A minibinder for L-2,4-diaminobutyric acid acetyltransferase

The target is L-2,4-diaminobutyric acid acetyltransferase, a bacterial enzyme of ectoine biosynthesis. Its site for this 77-residue minibinder comprises a helix, a neighbouring strand and the adjoining loops. All structures and effects on binding below are computed predictions, not measurements.

Target sequence: MFRHPSIQDAPKIWRLVKESGILDLNSTYCYLILCKHFADTCLIADDNNELLAFVTGYRLPASQNSLFIWQIAVAEQARGRGLALSALKELLRRNAHHNVSFLETTVSPSNTASRALFMSLARDLNTELVEMPGFDESLFPTGNHESEPFIRLGPFDVKNLR

Starting binder: NLSPNTQHLTIRVERESRLRNAQFPKIAETVRQELEDDGYDRADIEVEPYEDEDRDEAGVLGIVDGEAVLQIRFVPL

Folding the sequences together gives this model.
């Protein structure tokens, strides 16, 4: 079910983001780069060539023990099954050899489902969740984008995953 | 009342957000869902907000059979 993406997965990821209506849609080129060069820090849930969920991210260049989660989504027909949480846990397990002990992301205020997801993950990792100001609304030129507060989980040991 | 077996989740936030987060209806539903996933019957789960000004803390308790099984604590950065 879970696997790292290849470039052939990028169009499916792009389509899922577009269909969500909620996430910022990046160029297909952005997803191609993520799938090609950052595959080890991305994950997809695939069932018979149907994309059920994905996680995109990378380890912070200046803090390699921190994994940044860029986007995460679950296809509508696959919701309610805990796939997002399971994908995050699996991604952390697959990156344990890099001594990842922090997870960071941003969650806009209106995205309460993502906030609940990272709270659940923090509980399962037996760690704190820290929320602090992140990307202010003024950094988004169109003026129609919410702020993106930073969320950080850690320190944790992946062996403590439940 | 809290017991040695109560699981705790600490959420550090800006001070101005602390009380708002503790009373947010989504947090209560999150607690109910977490405990339901742990195997408790949703009908047996009680969720109560609390505030402790002496500890500069607000939070939400998930309670089953009169015992707090999960505490979410909102504390300042």
């Amino acid at each position: 079910m879970f696997r790292h993406p290849s470039i052939q997965d990028a169009p499916k990821i792009w389509r899922l983001v577009k269909e969500s209506g909620i996430l910022d849609l990046n160029s297909t080129y952005c997803y191609l780069i993520l799938c090609k060069h950052f595959a080890d820090t991305c994950l997809i849930a695939d069932d018979n060539n149907e994309l059920l969920a994905f996680v995109t991210g990378y380890r912070l260049p200046a803090s390699q023990n921190s994994l940044f989660i860029w986007q995460i989504a679950v296809a509508e027909q696959a919701r309610g099954r805990g796939l997002a949480l399971s994908a995050l846990k699996e991604l952390l397990r697959r990156n344990a050899h890099h001594n990842v002990s922090f997870l960071e992301t941003t969650v806009s205020p209106s995205n309460t489902a993502s906030r609940a997801l990272f709270m659940s993950l923090a509980r399962d990792l037996n760690t704190e969740l820290v929320e602090m100001p992140g990307f202010d609304e003024s950094l988004f030129p169109t003026g129609n984008h919410e702020s993106e507060p930073f969320i950080r989980l850690g320190p944790f040991d992946v062996k403590n995953l439940r | 009342n809290l017991s040695p077996n109560t699981q705790h989740l600490t959420i550090r936030v800006e001070r101005e957000s602390r009380l708002r987060n503790a009373q947010f209806p989504k947090i209560a539903e999150t607690v109910r869902q977490e405990l339901e996933d742990d195997g408790y019957d949703r009908a047996d789960i009680e969720v109560e907000p609390y505030e402790d000004e002496d500890r500069d803390e607000a939070g939400v308790l998930g309670i089953v059979d009169g015992e707090a099984v999960l505490q979410i604590r909102f504390v300042p950065l």

Every replacement is made in the binder, and each mutant is built on and compared with the running best, initially the starting binder.

1. Asn21→Lys changes a residue in the binder's first helix that only grazes target Arg115. The replacement is predicted to leave binding about the same and is not kept. The lysine finds no lasting partner, and binder Phe24 loses its contact with target Thr112, suggesting that neither position contributes much in this design.

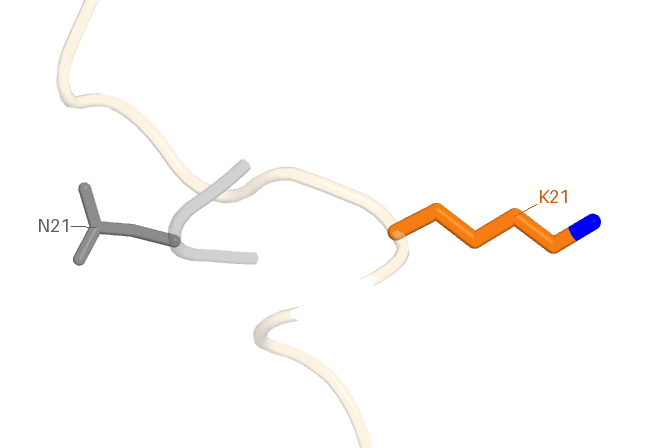
Asn21→Lys, with the old side chain gray and the new one orange; target residues, blue in close-ups, are too distant to be drawn here. Here and below, any dashes link polar atoms that lie close in one sampled model; only those that persist from model to model count as bonds in the text.

2. Glu34→Gln alters a second-helix residue that lies against target Ser120 and Arg123, hydrogen bonding to the serine and forming a salt bridge with the arginine. This mutant's engagement with the target likely remains steady, and Glu34 stays. Glutamine hydrogen bonds to both partners. Losing the salt bridge may be offset by removing a negative charge near target Asp124.

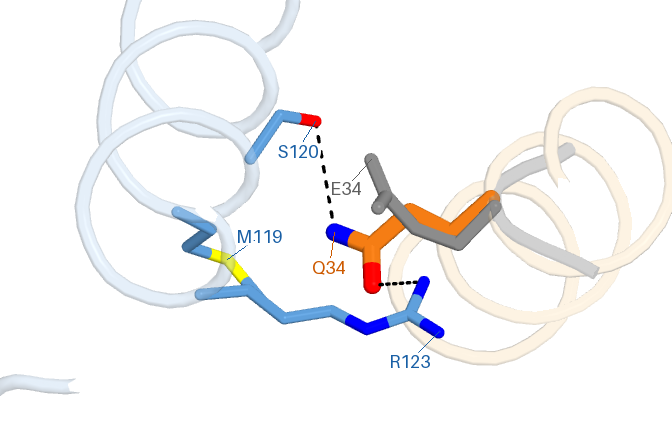
Glu34→Gln, with target Met119, Ser120 and Arg123.

3. Arg12→Met falls in the binder's first strand. The arginine rests on target Glu128 and Val130, makes a salt bridge with Glu128, and shares backbone hydrogen bonds with target Leu129 and Glu131. With methionine introduced, predicted affinity falls sharply. No reliable bound arrangement emerges, so the cause is uncertain, but the charge pair may help hold the two strands together.

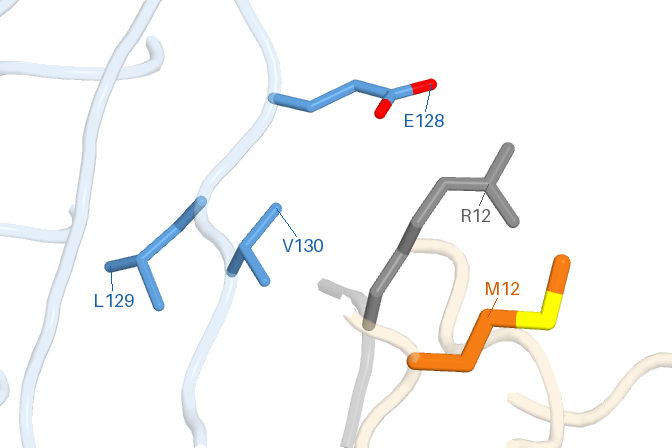
Arg12→Met overlaid on the earlier pose, with target Glu128, Leu129 and Val130.

4. Consider Asp38→Glu, which lengthens a second-helix side chain that forms salt bridges with target Arg123 and Arg162. It is predicted to hurt binding badly. Glutamate keeps the bridge to Arg123 but loses the one to Arg162, and binder Phe24 leaves target Thr112. Since the charge is unchanged, the placement of the carboxylate probably matters.

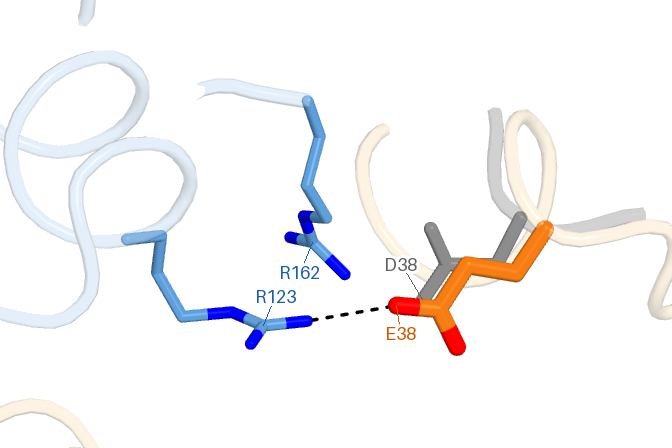
Asp38→Glu, with target Arg123 and Arg162.

5. Arg12→His again replaces the arginine that pairs with target Glu128 and lies on Val130. This mutant's engagement likely fades greatly, and the binder cannot be placed with confidence. Histidine is shorter and mostly neutral, so it plausibly offers neither the reach nor the charge that suits Glu128.

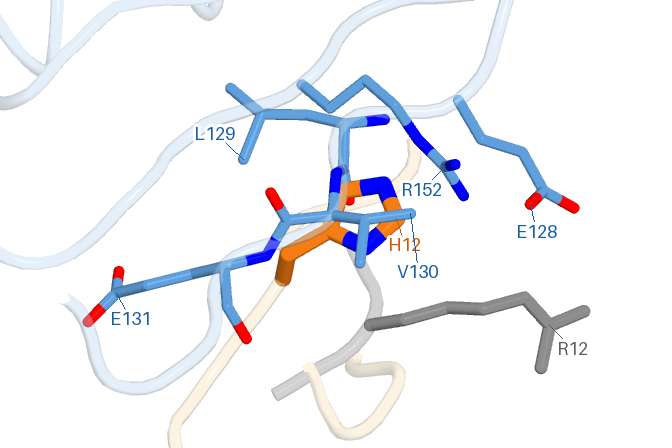
Arg12→His overlaid on the earlier pose, with target Glu128, Leu129, Val130, Glu131 and Arg152.

6. Ile27→Lys changes a second-helix residue that sits against target Met119. With lysine introduced, modelled affinity drops steeply. The complex has no dependable structure. Binder Leu9, Ile11 and Ile72 also gather around Met119 in the running best, so the replacement probably puts an unpaired charge into a hydrophobic cluster.

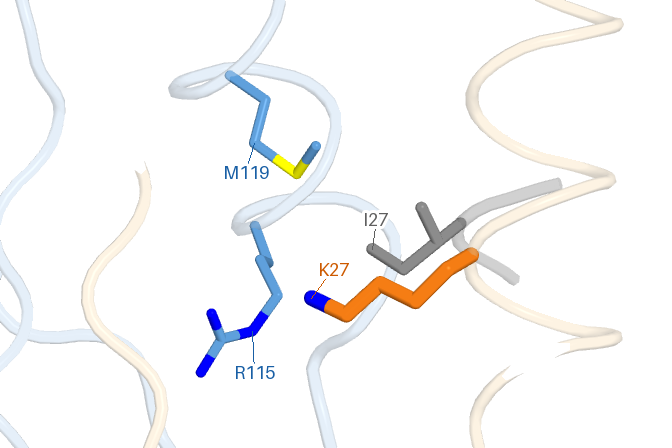
Ile27→Lys overlaid on the earlier pose, with target Arg115 and Met119.

7. Take Val13→His, at a first-strand position that only brushes target Glu131. It is predicted to hurt binding severely, leaving no trustworthy pose. The valine's faint contact does not explain this. A larger, polar ring might disturb the binder's own packing and the strand it presents to the target.

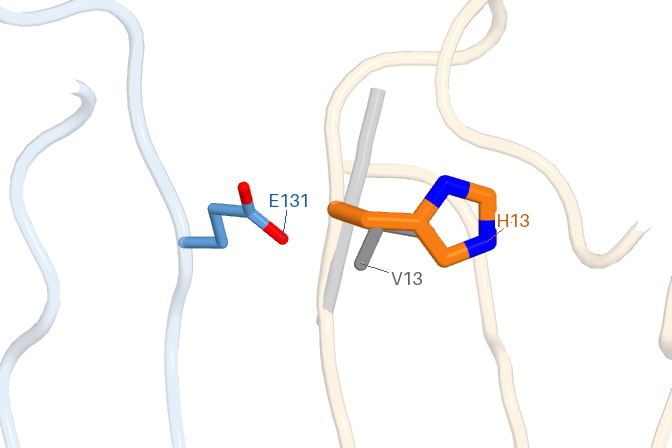
Val13→His, with target Glu131.

8. Asp38→Pro replaces the acid that bridges target Arg123 and Arg162. Engagement with the target likely weakens a great deal, and the binding mode is unresolved. Proline cannot form salt bridges and lacks the backbone hydrogen used in helical bonding, so both lost charge and local distortion may contribute.

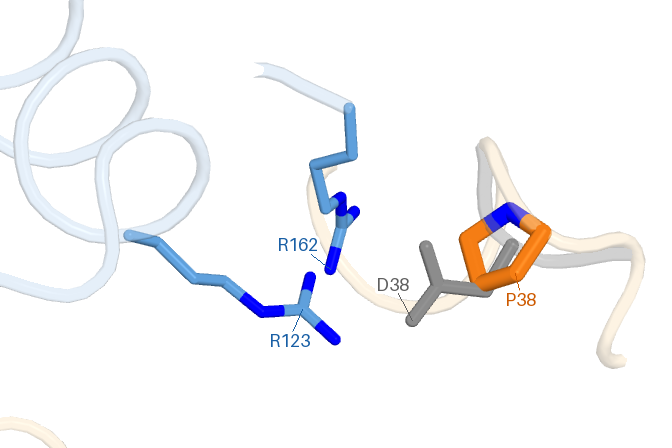
Asp38→Pro overlaid on the earlier pose, with target Arg123 and Arg162.

9. Lys26→Glu reverses the charge of a second-helix residue touching target Thr112. With glutamate introduced, predicted affinity rises, and this mutant becomes the running best. Glu26 still touches Thr112, while binder Gln7 and Phe24 lose their packing against target Arg123 and Thr112, respectively. No new contact accounts for the gain, though an acid may be better suited to the neighbourhood of target Arg115.

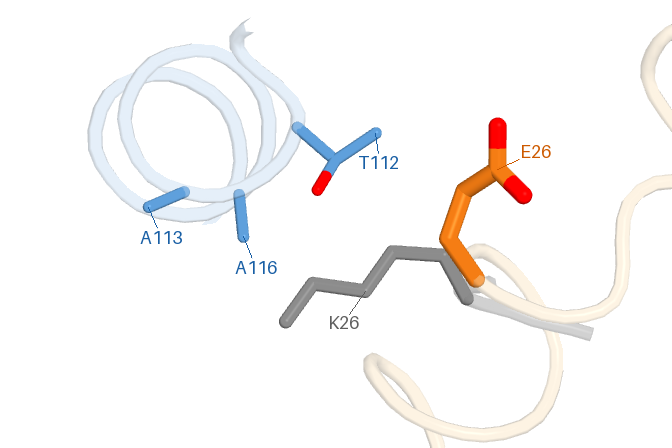
Lys26→Glu, with target Thr112, Ala113 and Ala116.

10. Consider Arg12→Met with Glu26 in place, where the arginine still bridges to target Glu128 and rests on Val130. It is again predicted to hurt binding badly, with no convincing complex. Methionine is long and flexible but uncharged, which suggests that a similar shape is not enough here.

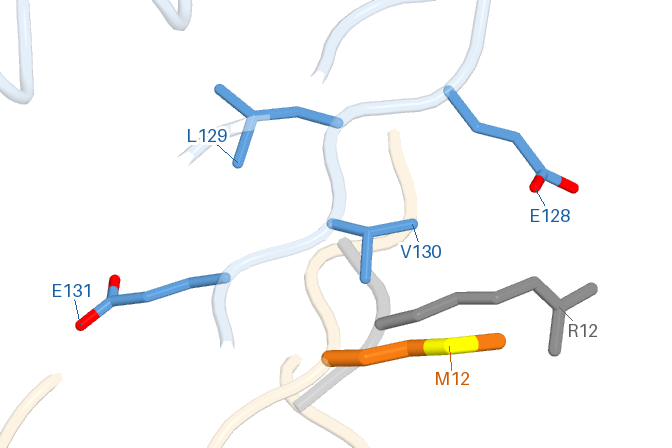
Arg12→Met, with target Glu128, Leu129, Val130 and Glu131.

11. Ile11→Val shortens a first-strand side chain that contacts target Met119 and Leu129. This mutant's engagement likely fades, so Ile11 stays. Valine still meets Leu129 but no longer reaches Met119, and the thinner hydrophobic packing is a plausible cause in this background.

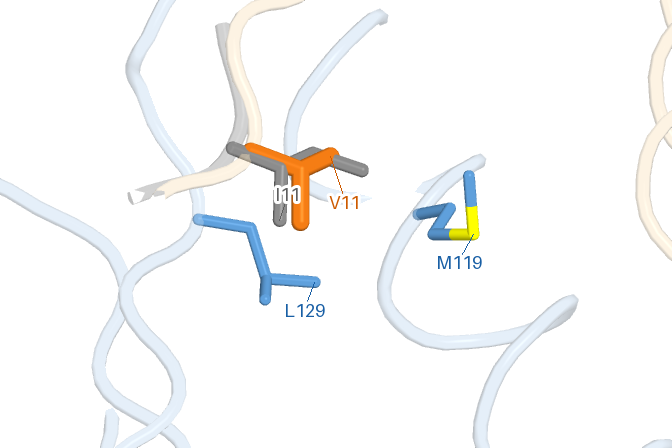
Ile11→Val, with target Met119 and Leu129.

12. Thr10→His changes a first-strand residue that leans on target Glu128 and shares a backbone hydrogen bond with target Leu129. With histidine introduced, computed affinity falls a long way, and the pose becomes uncertain. Threonine's branched side chain favors an extended backbone, so histidine may support the strand pairing less well or crowd its neighbours.

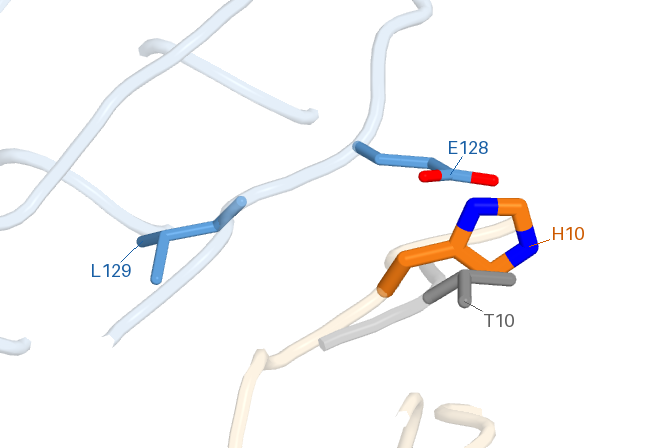
Thr10→His overlaid on the earlier pose, with target Glu128 and Leu129.

13. Take Leu9→Tyr, where the first-strand leucine nestles against Met119 and Ala122 on the target helix. It is expected to hurt binding greatly. No credible bound structure results. A space that fits leucine may be too tight for a rigid aromatic ring, and the hydroxyl could be costly to bury.

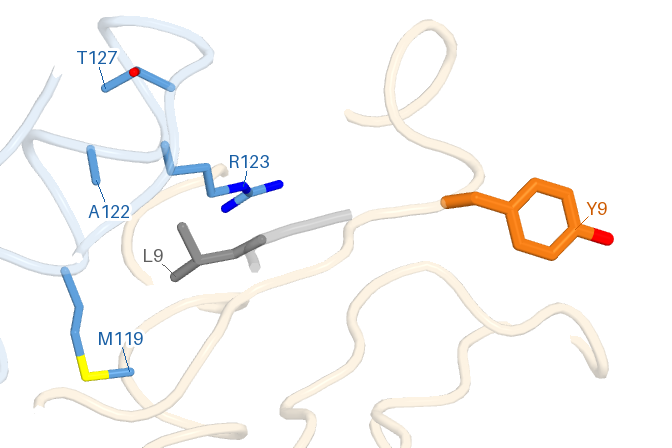
Leu9→Tyr overlaid on the earlier pose, with target Met119, Ala122, Arg123 and Thr127.

14. Phe24→Ser replaces a loop residue that, in the running best, only skims target Arg115. Engagement likely intensifies, and Ser24 joins Glu26 in the new running best. Serine has no persistent target contact, but binder Glu26 gains a salt bridge with Arg115, while binder Thr10 stops leaning on target Glu128. The benefit may be indirect, with removal of the ring letting the opposite charges meet.

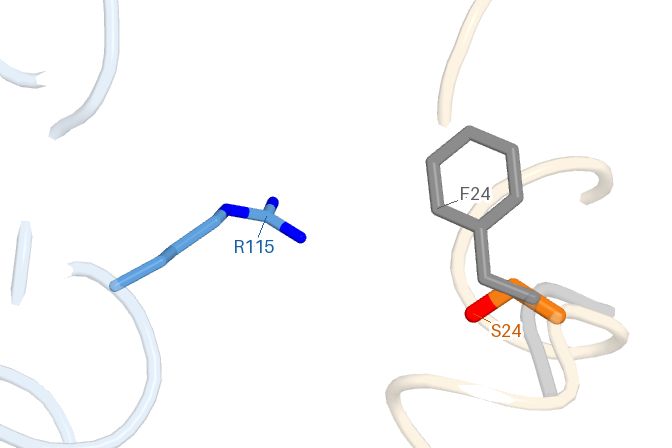
Phe24→Ser, with target Arg115.

15. Glu34→Ile puts a hydrophobic residue where glutamate hydrogen bonds to target Ser120 and pairs with Arg123. With isoleucine introduced, predicted affinity falls. The side chain settles on target Ala116 and Met119 instead. Some packing is gained elsewhere, but binder Glu26 loses its bridge to target Arg115 and binder Leu70 leaves Arg123. Given that glutamine is tolerated in the starting binder, position 34 seems to need hydrogen bonding more than charge.

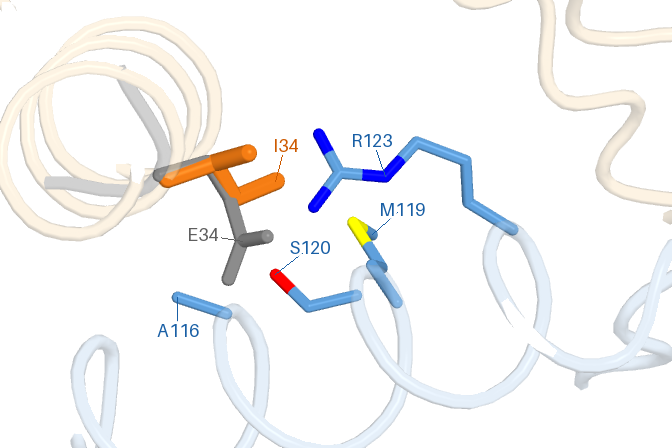
Glu34→Ile, with target Ala116, Met119, Ser120 and Arg123.

16. Consider Ile11→Val with Ser24 present, where the isoleucine still contacts target Met119 and Leu129. It makes little difference to predicted binding and is not carried forward. This time valine reaches both partners, and binder Thr10 regains target Glu128. Set beside mutant 11, this suggests that the shorter residue is acceptable when contact with Met119 survives.

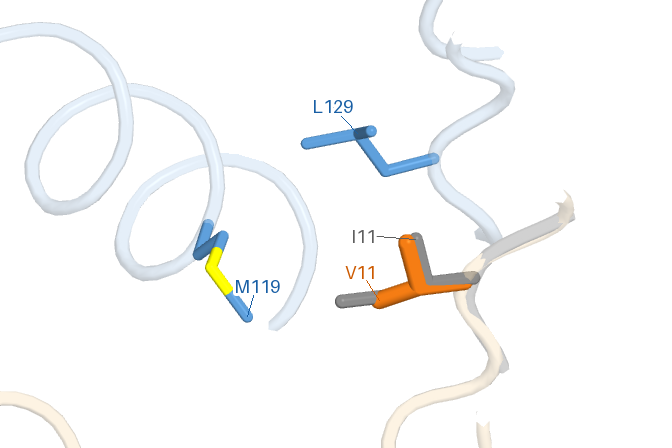
Ile11→Val, with target Met119 and Leu129.

17. Leu9→Phe replaces a leucine that now touches target Met119, Ala122 and Arg123. This mutant's engagement likely fades sharply. The ring keeps Met119 and Arg123 but loses Ala122. Binder Ile72 gains contact with Met119, while binder Arg12 stops packing against target Glu128 and binder Glu26 loses its bridge to target Arg115. Even without a hydroxyl, an aromatic ring appears to fit poorly and shift the interface.

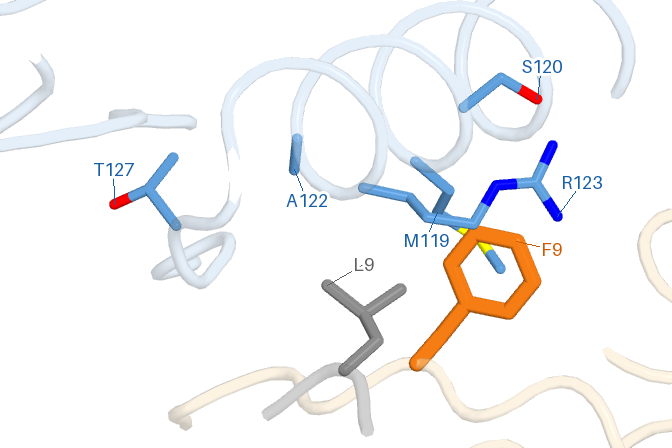
Leu9→Phe, with target Met119, Ser120, Ala122, Arg123 and Thr127.

18. Asn21→Lys changes an asparagine that now hydrogen bonds to target Arg115. With lysine introduced, modelled affinity drops heavily. Lysine trades that bond for a salt bridge with target Glu131, and binder Glu34 and Leu77 lose their packing against target Arg123 and Met132, respectively. The contrast with mutant 1 may arise because Asn21 now has a useful interaction to lose.

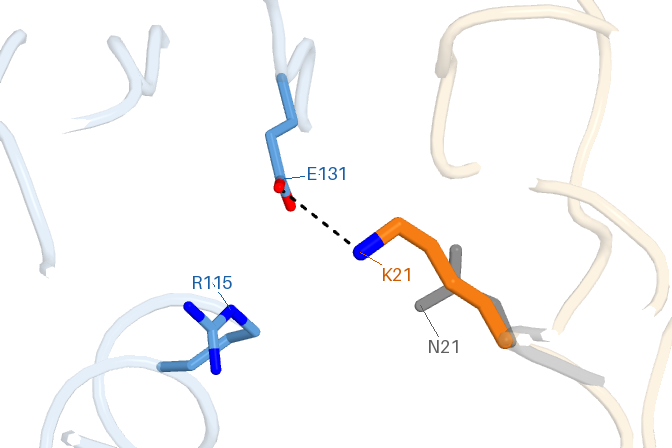
Asn21→Lys, with target Arg115 and Glu131.

19. Take Leu9→Tyr in the Ser24 background, with the leucine lying against target Met119, Ala122 and Arg123. It is predicted to hurt binding severely, and the binder's placement is unreliable. Together with the other aromatic mutants at this position, it points to a limit on size or shape.

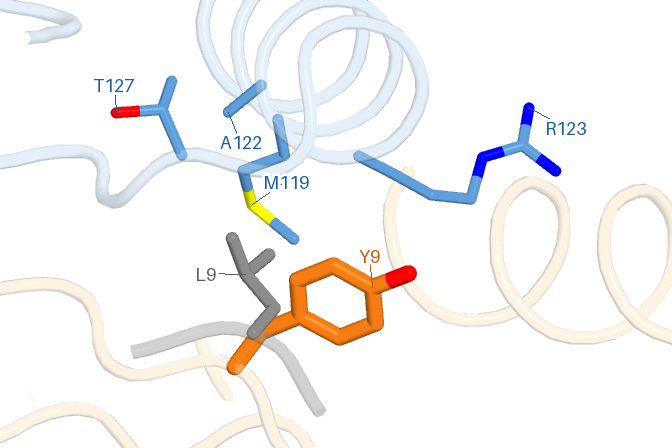
Leu9→Tyr, with target Met119, Ala122, Arg123 and Thr127.

The best design overall carries Lys26→Glu and Phe24→Ser. It is predicted to bind far better than the starting binder, and its interface is modelled with confidence.

Final binder: NLSPNTQHLTIRVERESRLRNAQSPEIAETVRQELEDDGYDRADIEVEPYEDEDRDEAGVLGIVDGEAVLQIRFVPL

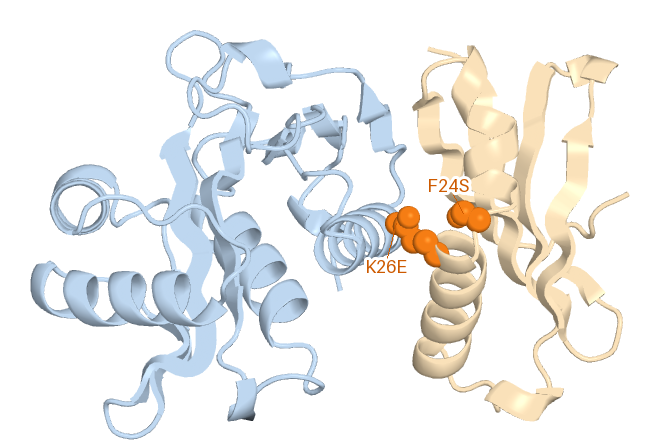
The final complex, with the target pale blue, the binder pale orange and the side chains that differ from the start as orange spheres.

The predictions favor a binder whose first strand pairs with target Leu129 and Glu131 through the backbone of positions 10 and 12. Arginine is preferred at 12, opposite target Glu128, and the branched Thr10 and Val13 both fare far better than histidine. Around target Met119, they favor aliphatic side chains: leucine at 9 and isoleucine at 11 and 27, with valine at 11 tolerated only where it still reaches the methionine.

Along the target helix, the predictions favor acidic and polar partners for the arginines. Target Arg123 is served by aspartate at binder position 38 and by glutamate or glutamine at 34, which also bonds to target Ser120. Target Arg115 is served by binder Glu26 and Asn21, with a small serine at 24. The choices to avoid, on these predictions, are aromatic rings at 9, methionine or histidine at 12, lysine at 27, isoleucine at 34, glutamate or proline at 38, and lysine at 21 once the asparagine there engages Arg115.